Reading a minibinder run against an SRPBCC family protein

The site on this target is awkward because it is chemically mixed. Leucines, a phenylalanine, an isoleucine and a proline offer greasy surface, but glutamates, asparagines and exposed backbone lie right beside them. A binder has to cover the first group without leaving the second short of polar partners. The target is an SRPBCC family protein from Carnobacterium, and the binder is a 94-residue minibinder. Every structure and every verdict on binding here is computed from a modelled interface; none is measured.

Target sequence: MAIEQYKLQLNTPLMTVWDFISIPENWLPLLPDFIRLNQLSLTTYHVFLYLKLGPIDREVQLEFNIQLNKQTHSVDFTFHSTTGKVTGYGFLKADAPTTTTTNLTLAIEVKLSGKTGLLFKPALTSLKTSWSQETLNKLALLLNESEN
Starting binder sequence: MRLYDDNSQFSRRAVRMHLRLLRRKIRRNKLSNEEAVRVLGRSPGFKGPEEAERLESMSPEEAEEYFLEFPRRLQMIKLDLGEYVRARKAAAAQ

In silico complex, binder last:
């Protein structure tokens, strides 16, 4: 299963980037139309955001479950809405091409339950692109310390 | 656009990390106090330049306690500063 990946290079050392993304409240609020965040446990967060996706046009609660892989510097996540009609998964990963730079990769898959996912496939694709590109751009704004 | 987010919960460690990165960005980009106050005063996280000047007068401990109550404001301030620095560099390259 190929999940579409979005990448951005940061002028920031790997450990600075990893320390930042390994704390979910540092990046979950960067999703488009974010409203608020509650932490339920070390691995579980409720993210409230406004969602326009097919028949959905309202504030939703997404429950994120997050796992860290410290060996690969990856933040793996799944999410589902309260009713389970919206689900998804993905990862946020940092790699060091040099000692002073980091490649940040974000991949997000979003699904609608039943046959509506097929019907609204263009909206799902647009949402994934928007979520990935906007979040990465905001991460660059927060993490790049200066221009070369 | 304005998003209210004062009910969001950040750990103290997350707030400290955001503050450290904010101060480093100001220093590394050599922003004057006037530039910093101007950017912060226009941020949706603040209610004008008087509140932005209050941040400049806070000790590190005071700023941490303030932003534990308003962590999303801190994040929005950092985003706005990032946009300003990016625009300043683009203008200087002309």
């Amino acid at each position: 299963m190929a999940i579409e990946q979005y990448k951005l290079q940061l002028n920031t050392p790997l450990m600075t980037v990893w320390d930042f993304i390994s704390i979910p409240e540092n990046w979950l609020p960067l999703l488009p139309d974010f409203i608020r965040l509650n932490q339920l446990s070390l691995t579980t967060y409720h993210v409230f955001l406004y969602l326009k996706l097919g028949p959905i046009d309202r504030e939703v609660q997404l429950e994120f479950n997050i796992q860290l892989n410290k060996q690969t510097h990856s933040v793996d996540f799944t999410f589902h809405s309260t009713t389970g009609k919206v689900t998804g998964y993905g990862f946020l990963k940092a790699d060091a091409p040099t000692t002073t730079t980091t490649n940040l990769t974000l991949a997000i898959e979003v699904k609608l339950s039943g046959k509506t996912g097929l019907l609204f496939k263009p909206a799902l694709t647009s949402l994934k692109t928007s979520w990935s590109q906007e979040t990465l751009n905001k991460l660059a704004l927060l993490l790049n310390e200066s221009e070369n | 656009m304005r998003l209210y987010d004062d009910n969001s919960q950040f750990s103290r460690r997350a707030v400290r990390m955001h503050l450290r990165l904010l101060r480093r960005k100001i220093r590394r980009n050599k922003l004057s106090n006037e530039e910093a106050v101007r950017v912060l005063g226009r941020s949706p996280g603040f209610k004008g330049p008087e509140e932005a000047e209050r941040l400049e007068s806070m000790s590190p401990e005071e700023a941490e306690e303030y932003f534990l109550e308003f962590p999303r404001r801190l994040q929005m301030i950092k985003l706005d500063l990032g946009e300003y620095v990016r625009a300043r560099k683009a203008a200087a390259a002309q």

The site combines the target's helical stretch around Phe20, the segment from Glu25 to Leu37, and the C-terminal helix with its tail, Asn137 to Asn148. The binder meets it with an N-terminal loop (residues 7 to 11), helix 1 (13 to 29) and helix 5 (72 to 89). Each trial is judged against the parent sequence, meaning the best design so far.

1. The first trial is p.Tyr4Trp + p.Asp5Tyr + p.Arg13Met + p.Leu79Gln. In the binder's N-terminal loop, Tyr4 has no steady contact and Asp5 only grazes target Ile35. Arg13, opening helix 1, lies against target Ile23, and Leu79 on helix 5 sits on target Lys138, Leu141 and Leu142. With these substitutions, binding is predicted to come out far weaker than for the parent sequence, which is kept. The model no longer settles on a placement, so there are no new contacts to read. Putting a polar glutamine among leucines may contribute, but four changes came together.

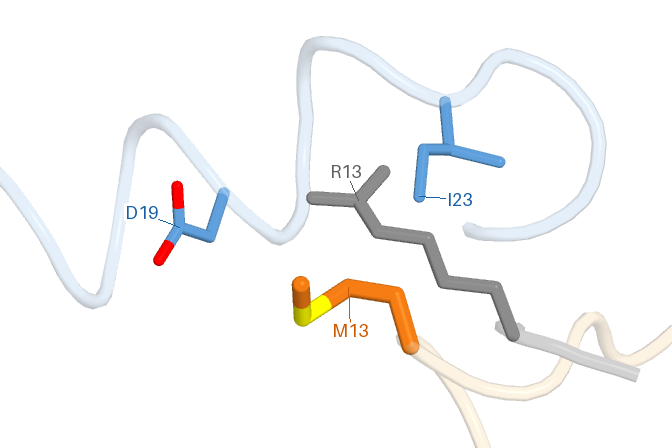
Close-up of p.Arg13Met, old side chain gray, new one orange, with target residues Asp19 and Ile23 in blue. The close-ups each come from a single predicted structure, whose polar contacts are dashed; a bond that most other predictions lack is treated as absent in the text.

2. Next comes p.Leu3Ile + p.Tyr4Asp + p.Phe10Leu + p.Met17Ala. Leu3 and Tyr4 make no steady contact. Phe10, in the loop, covers target Glu25 and Pro29, while Met17 on helix 1 reaches target Asp19, Phe20 and Ile23. If I had to sum up this set in a word, it'd be worse, by a wide predicted margin, and the parent sequence stands. Again no reliable docked arrangement emerges. Both contacting residues become smaller, which probably thins the greasy contact, though the trial cannot separate them.

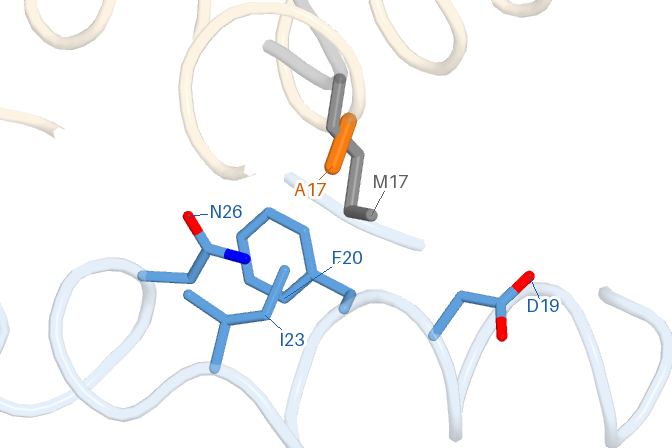
Close-up of p.Met17Ala with target residues Asp19, Phe20, Ile23 and Asn26.

3. This trial is p.Asn7Ile + p.Ser8Trp + p.Lys25Leu. Asn7 brushes target Arg36, Leu37 and Asn38; the side chain of Ser8 hydrogen-bonds to the backbone of target Leu37; and that of Lys25, on helix 1, does the same with target Leu141 and Asn144. The triple variant showed greatly reduced predicted binding to the target, so the parent sequence is unchanged. The modelled interface is too uncertain to interpret. One plausible problem is the bulk of tryptophan where a small hydroxyl side chain had been.

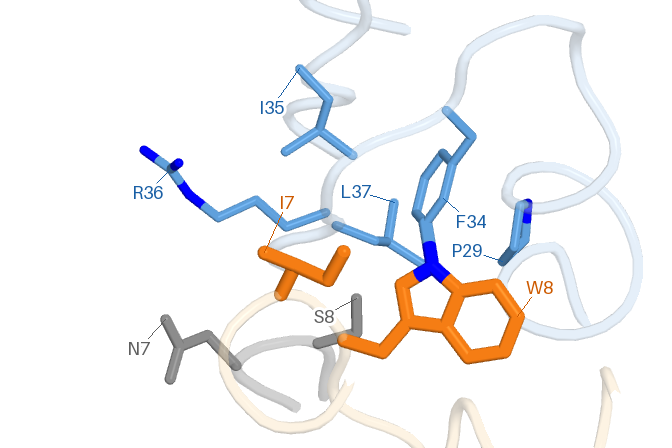
Close-up of p.Ser8Trp and p.Asn7Ile with target residues Pro29, Phe34, Ile35, Arg36 and Leu37.

4. Two helix 5 residues change in p.Arg72Ile + p.Leu79Phe. Arg72 lies along target Pro29 and Phe34, and Leu79 again covers Lys138, Leu141 and Leu142. Judged against the parent sequence, this variant's predicted hold on the target is much looser, and it is dropped. Yet Ile72 keeps both contacts and Phe79 adds target Leu30. Binder Tyr4 and Asp5 also gain contacts with Ile35 and Arg36, while His18, Gln75 and Arg86 lose contacts with Asn26, Leu30 and Asn137. This balance does not explain so large a drop.

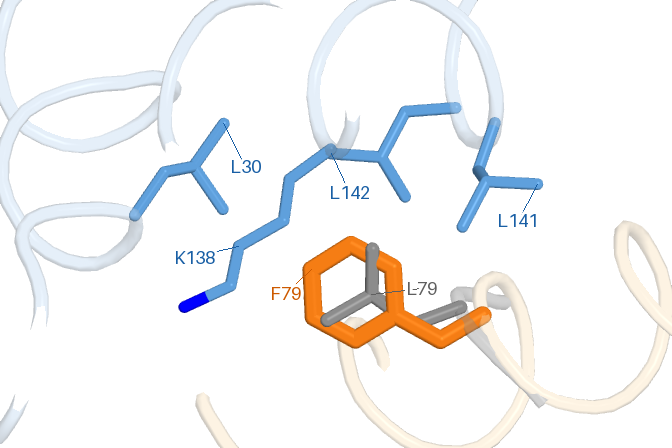
Close-up of p.Leu79Phe with target residues Leu30, Lys138, Leu141 and Leu142.

5. Here the set is p.Ser8Thr + p.Ala14Ser + p.Asp80Tyr + p.Lys89Arg. Ser8 holds the backbone of Leu37, Ala14 on helix 1 touches target Glu25, Asp80 touches nothing steadily, and Lys89 near the end of helix 5 lies on target Glu147. p.Ser8Thr + p.Ala14Ser + p.Asp80Tyr + p.Lys89Arg in the binder: likely a better binder than the parent sequence, by prediction, and it becomes the new parent. Thr8 keeps its hydrogen bond, Ser14 adds one to target Asn26, and Arg89 adds one to the backbone of Glu147. Those extra polar links may help, although Gln9 and Gln75 lose contacts with Leu37 and Leu30, and no single change can be credited.

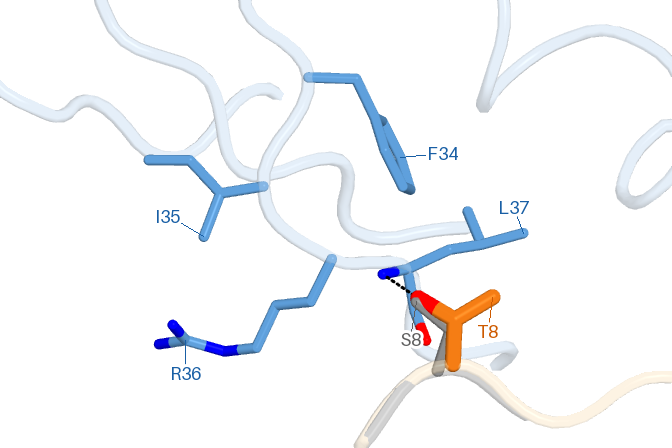
Close-up of p.Ser8Thr with target residues Phe34, Ile35, Arg36 and Leu37.

6. Three polar residues facing the target's C-terminal end change in p.Lys25Glu + p.Asn29Ala + p.Arg89His. Lys25 bonds to the backbone of Leu141 and Asn144, Asn29 to that of Glu145, and Arg89 to that of Glu147. As far as predicted binding to the target goes, the set is neutral, and the parent sequence stays. Glu25 and Ala29 keep only glancing contacts, and His89 has none that lasts. Binder Lys78 picks up hydrogen bonds to the backbone of Leu141 and Leu142, which may offset the losses.

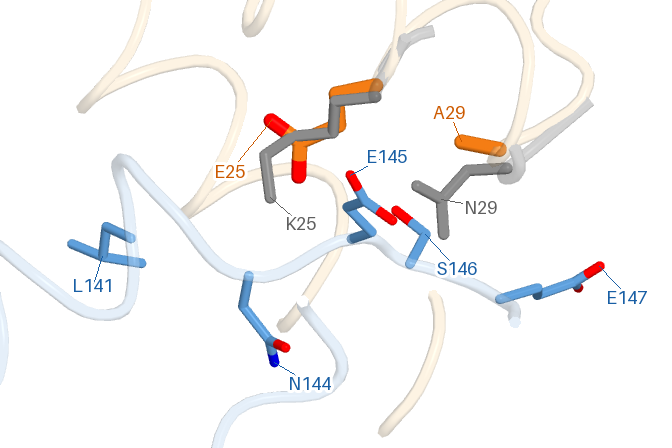
Close-up of p.Lys25Glu and p.Asn29Ala with target residues Leu141, Asn144, Glu145, Ser146 and Glu147.

7. Trial 7 is p.Asn7Asp + p.Thr8Ser + p.Arg89Lys. Asn7 grazes target Leu37 and Asn38, Thr8 bonds to the backbone of Leu37, and Arg89 engages Glu147. With this set, binding is predicted to come out about equal to the parent sequence, which is retained. Ser8 makes the same hydrogen bond as Thr8, and Lys89 still lies on Glu147 and reaches Asn148. The replacements are chemically close to the originals, which likely explains the small effect.

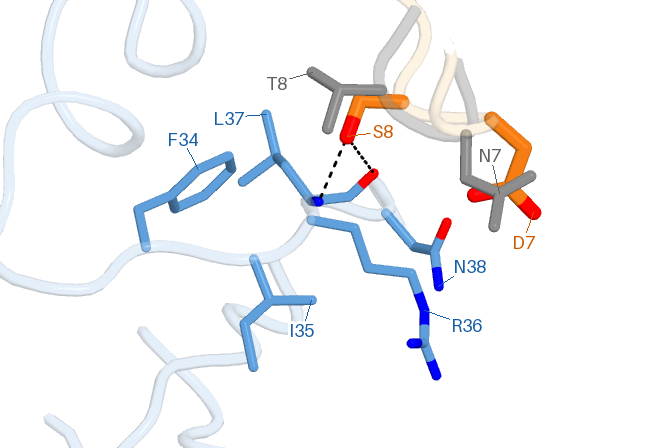
Close-up of p.Thr8Ser and p.Asn7Asp with target residues Phe34, Ile35, Arg36, Leu37 and Asn38.

8. The pair p.Gln9Lys + p.Glu56Leu comes next. Gln9, in the loop, just reaches target Glu25; Glu56, on helix 3, is away from the target. If I had to sum up the pair in a word, it'd be better, as a prediction, and it becomes the parent sequence. Lys9 still only grazes Glu25, and Gln75 regains its contact with Leu30. A positive charge near Glu25 could help slightly, but the contacts do not really account for the gain.

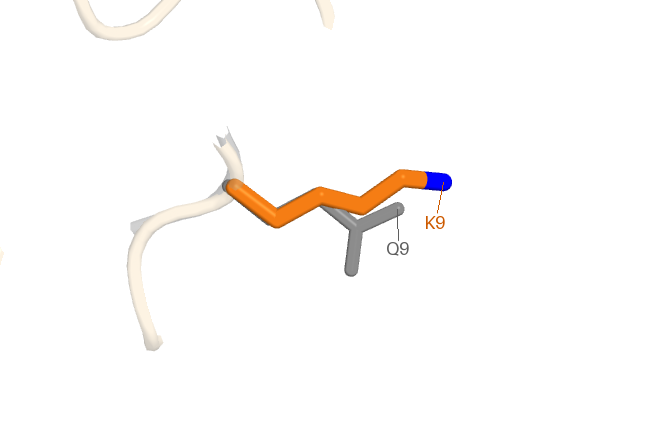
Close-up of p.Gln9Lys, with no target residue close enough to be drawn.

9. This trial is p.Asn7Leu + p.Lys9Glu + p.Arg28Asp. Asn7 brushes target Arg36, Lys9 brushes Glu25, and Arg28, on helix 1, forms a salt bridge with target Glu145. The triple variant showed reduced predicted binding to the target, and the parent sequence is kept. Leu7 now rests on Arg36, but Asp28 only skims Glu145, and Asn29 loses its bond to that residue's backbone. Both Glu9 and Asp28 place negative charge near a target glutamate, a likely source of repulsion.

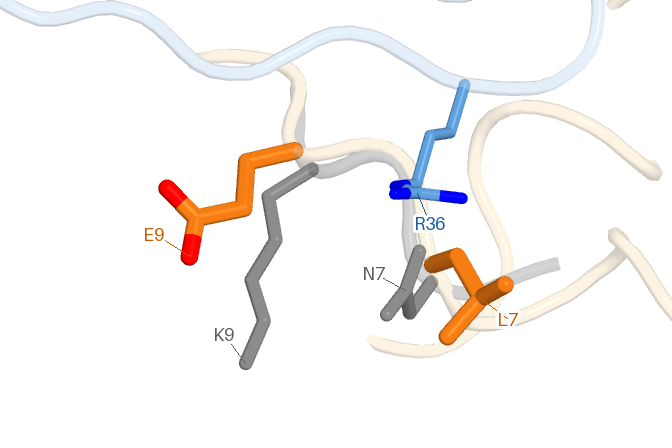
Close-up of p.Asn7Leu and p.Lys9Glu with target residue Arg36.

10. Four contact residues change in p.Ser11Val + p.His18Glu + p.Arg72Lys + p.Gln75Gly. Ser11 bonds to target Glu25 through both backbone and side chain. His18 sits on Phe20 and Asn26, Arg72 on Pro29 and Phe34, and Gln75 bonds to the backbone of Asn26 while covering Leu30 and Leu142. Judged against the parent sequence, the variant's predicted hold on the target is far looser, and nothing carries forward. The binder's position can no longer be modelled with any assurance. Valine and glycine cannot supply the side-chain hydrogen bonds of Ser11 and Gln75, a probable part of the cost.

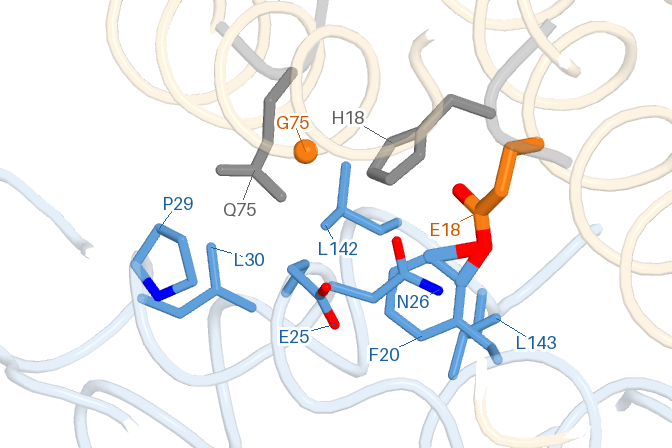
Close-up of p.His18Glu and p.Gln75Gly with target residues Phe20, Glu25, Asn26, Pro29, Leu30, Leu142 and Leu143.

11. The set p.Lys9Thr + p.Ser11Asp + p.Ser14His centres on target Glu25. Lys9 grazes it, Ser11 bonds to it twice, and Ser14 bonds to both it and Asn26. p.Lys9Thr + p.Ser11Asp + p.Ser14His in the binder: likely a much poorer binder than the parent sequence, by prediction, so the parent remains. Thr9 and Asp11 have no steady contact, and His14 moves to Ile23. Thr8, Phe10 and Arg13 also lose contacts. An aspartate facing Glu25 is probably repelled, though its share of the loss is unknown.

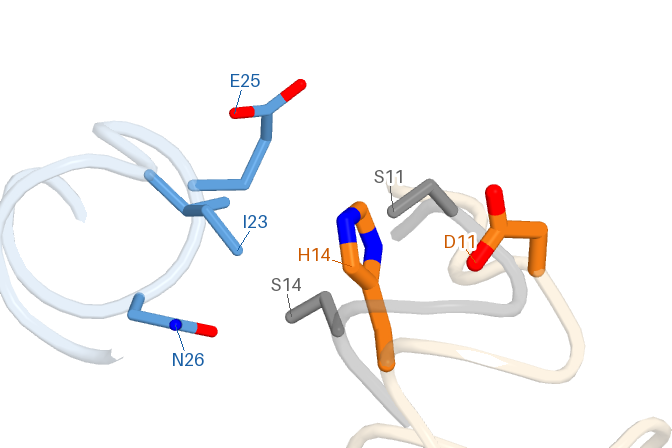
Close-up of p.Ser14His and p.Ser11Asp with target residues Ile23, Glu25 and Asn26.

12. Trial 12 is p.Ser11Met + p.Leu21Tyr. Ser11 makes its two bonds to Glu25, and Leu21, on helix 1, lies against target Phe20. As far as predicted binding to the target goes, the pair is strongly detrimental, and the parent sequence stays in place. No trustworthy pose is left to examine. Methionine has no hydroxyl to offer Glu25, and tyrosine is bulkier than leucine; either could matter.

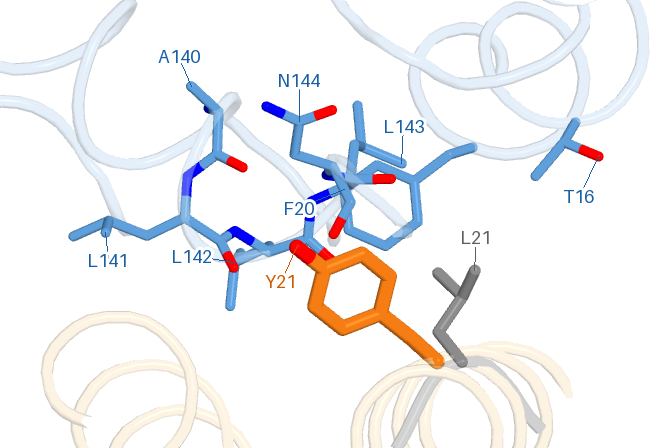
Close-up of p.Leu21Tyr, laid onto the earlier design's pose, with target residues Thr16, Phe20, Ala140, Leu141, Leu142, Leu143 and Asn144.

13. Next is p.Asn29Trp + p.Glu83Phe. Asn29, late in helix 1, bonds to the backbone of Glu145, and Glu83, on helix 5, lies on target Leu141. With this pair, binding is predicted to come out far weaker than for the parent sequence, which is kept. Trp29 now leans on Glu147, Phe83 stays on Leu141, and Arg86 loses its bond to Asn137. A large aromatic ring probably suits the polar tail poorly, but the contacts do not fully explain the size of the drop.

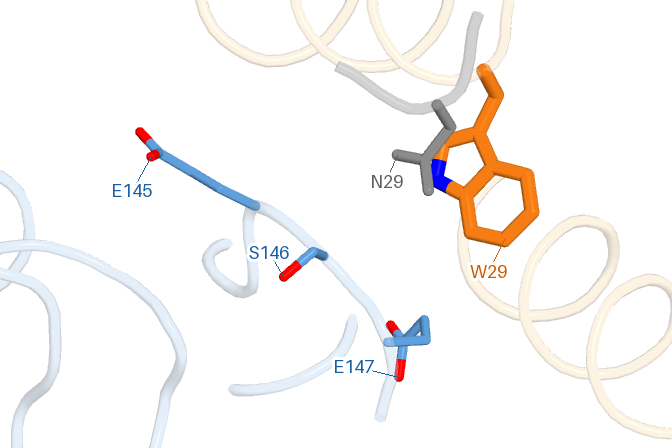
Close-up of p.Asn29Trp with target residues Glu145, Ser146 and Glu147.

14. This trial is p.Thr8Met + p.Arg28Val + p.Arg86Tyr. Thr8 bonds to the backbone of Leu37, Arg28 pairs with Glu145, and Arg86, on helix 5, bonds to Asn137 and covers Leu141. If I had to sum up the set in a word, it'd be worse, as a prediction, and the parent sequence stands. Met8 shifts onto Pro29 and Phe34, Val28 onto Ser146, and Tyr86 onto Glu147, while Phe10, Arg72 and Gln75 lose contacts. The new side chains replace three polar links with contact alone, a plausible reason for the loss.

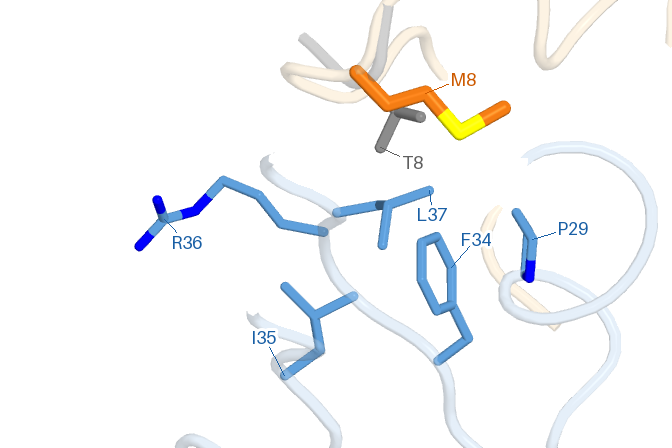
Close-up of p.Thr8Met with target residues Pro29, Phe34, Ile35, Arg36 and Leu37.

15. The set p.Asn7Ser + p.Lys78Ile + p.Val85Ile touches the loop and helix 5. Asn7 grazes Arg36, Lys78 lies on target Leu142, and Val85 skims Glu147. The triple variant showed improved predicted binding to the target and becomes the new parent sequence. All three keep their old neighbours, while Met17 gains contact with Phe20 and Leu21 with Leu143. Isoleucine is a more natural partner than lysine for Leu142, which may help, but the three changes are not separated.

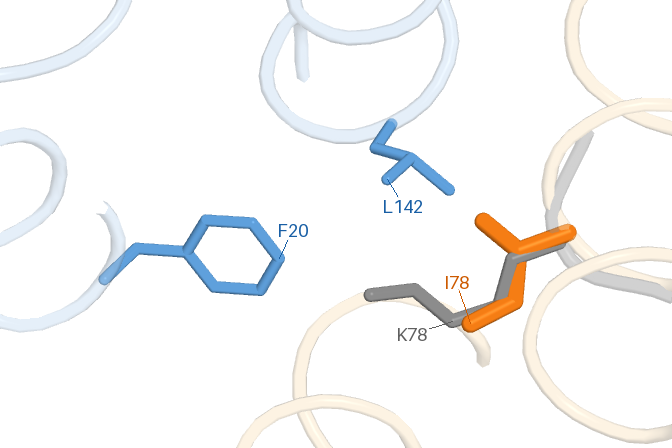
Close-up of p.Lys78Ile with target residues Phe20 and Leu142.

16. Four substitutions combine in p.Leu21Ile + p.Arg24Gln + p.Arg72Thr + p.Arg86Glu. Leu21 covers Phe20 and Leu143, Arg24 forms a salt bridge with Glu145, Arg72 lies on Pro29 and Phe34, and Arg86 engages Asn137 and Leu141. Judged against the parent sequence, the variant's predicted hold on the target is neither firmer nor looser, and the parent is retained. Ile21 keeps Phe20 only, and the other three are reduced to glancing contacts. Lys25 gains Leu142, but the contacts do not explain why so many losses cost so little.

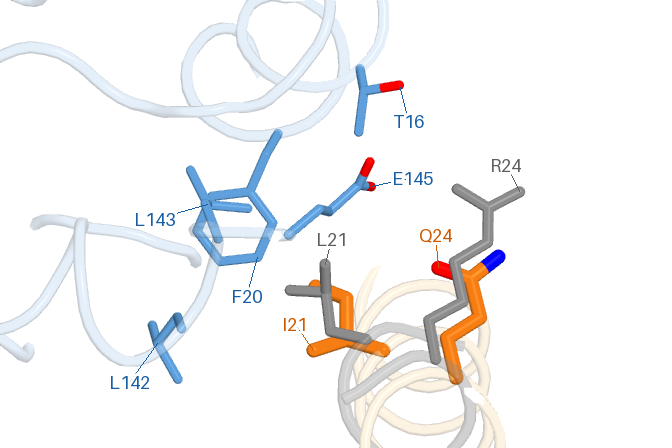
Close-up of p.Leu21Ile and p.Arg24Gln with target residues Thr16, Phe20, Leu142, Leu143 and Glu145.

17. Trial 17 is p.Arg24Tyr + p.Arg28Lys, both on helix 1. Arg24 has its salt bridge with Glu145, and Arg28 lies against the same residue. p.Arg24Tyr + p.Arg28Lys in the binder: likely on par with the parent sequence, by prediction, so no change is carried forward. Tyr24 still rests on Glu145, and Lys28 skims Glu145 and Ser146. Leu21 and Lys25 both gain Leu142, which may balance the hydrogen bonds lost by Ser14 and Asn29.

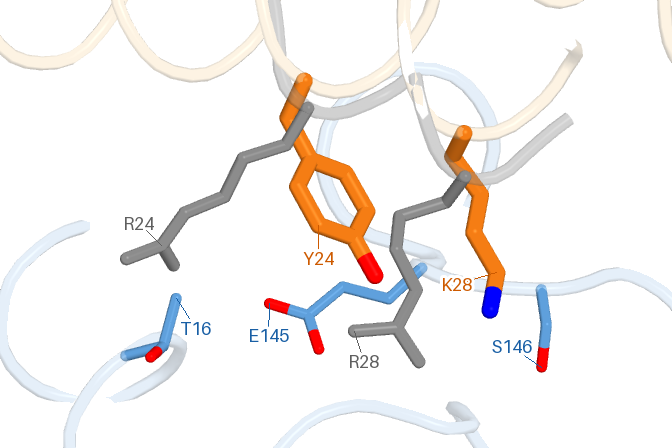
Close-up of p.Arg28Lys and p.Arg24Tyr with target residues Thr16, Glu145 and Ser146.

The best design is therefore the one from trial 15, which also carries the substitutions of trials 5 and 8. It is predicted to bind far more strongly than the starting design.

Final binder sequence: MRLYDDSTKFSRRSVRMHLRLLRRKIRRNKLSNEEAVRVLGRSPGFKGPEEAERLLSMSPEEAEEYFLEFPRRLQMIILYLGEYIRARRAAAAQ

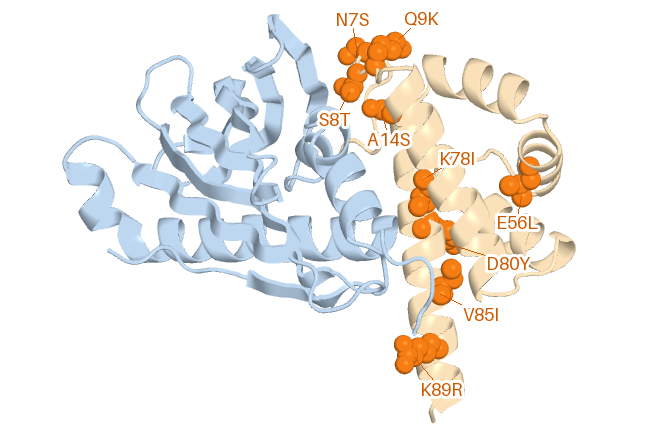
The whole final complex, target pale blue and binder pale orange, with the side chains that differ from the start as orange spheres.

What this target wants, as far as the predictions go, is a greasy centre with small polar groups around it. Met17, Leu21, Ile78 and Leu79 supply the centre, meeting Phe20, Ile23 and the leucines at 141 to 143. The predictions favor medium-sized nonpolar side chains here: isoleucine is tolerated at 21, whereas the sets with alanine at 17, tyrosine at 21, or glutamine or phenylalanine at 79 all fare much worse. Phe10 covers Pro29, and its one replacement, leucine, also sits in a failing set.

Around Glu25, the predictions favor keeping Ser11: valine, aspartate and methionine each appear in a set that falls far behind, though never alone. Serine at 14 looks suitable and histidine doubtful. At position 8, serine and threonine seem interchangeable, while the sets with tryptophan or methionine lose ground. Lysine at 9 appears in a gain, and glutamate there in a loss. Gln75, which links Asn26 to Leu30 and Leu142, is best left alone, given the failure of the set containing glycine.

The polar rim near Glu145 and Glu147 is more forgiving. Positions 24, 25, 28, 29, 72, 86 and 89 each accept at least one replacement at little predicted cost, even when a hydrogen bond or salt bridge goes. What the predictions disfavor there is less certain, but aspartate at 28 and tryptophan at 29 both belong to losing sets. Because nearly every trial mixes several substitutions, these are leads for single-change tests rather than settled rules.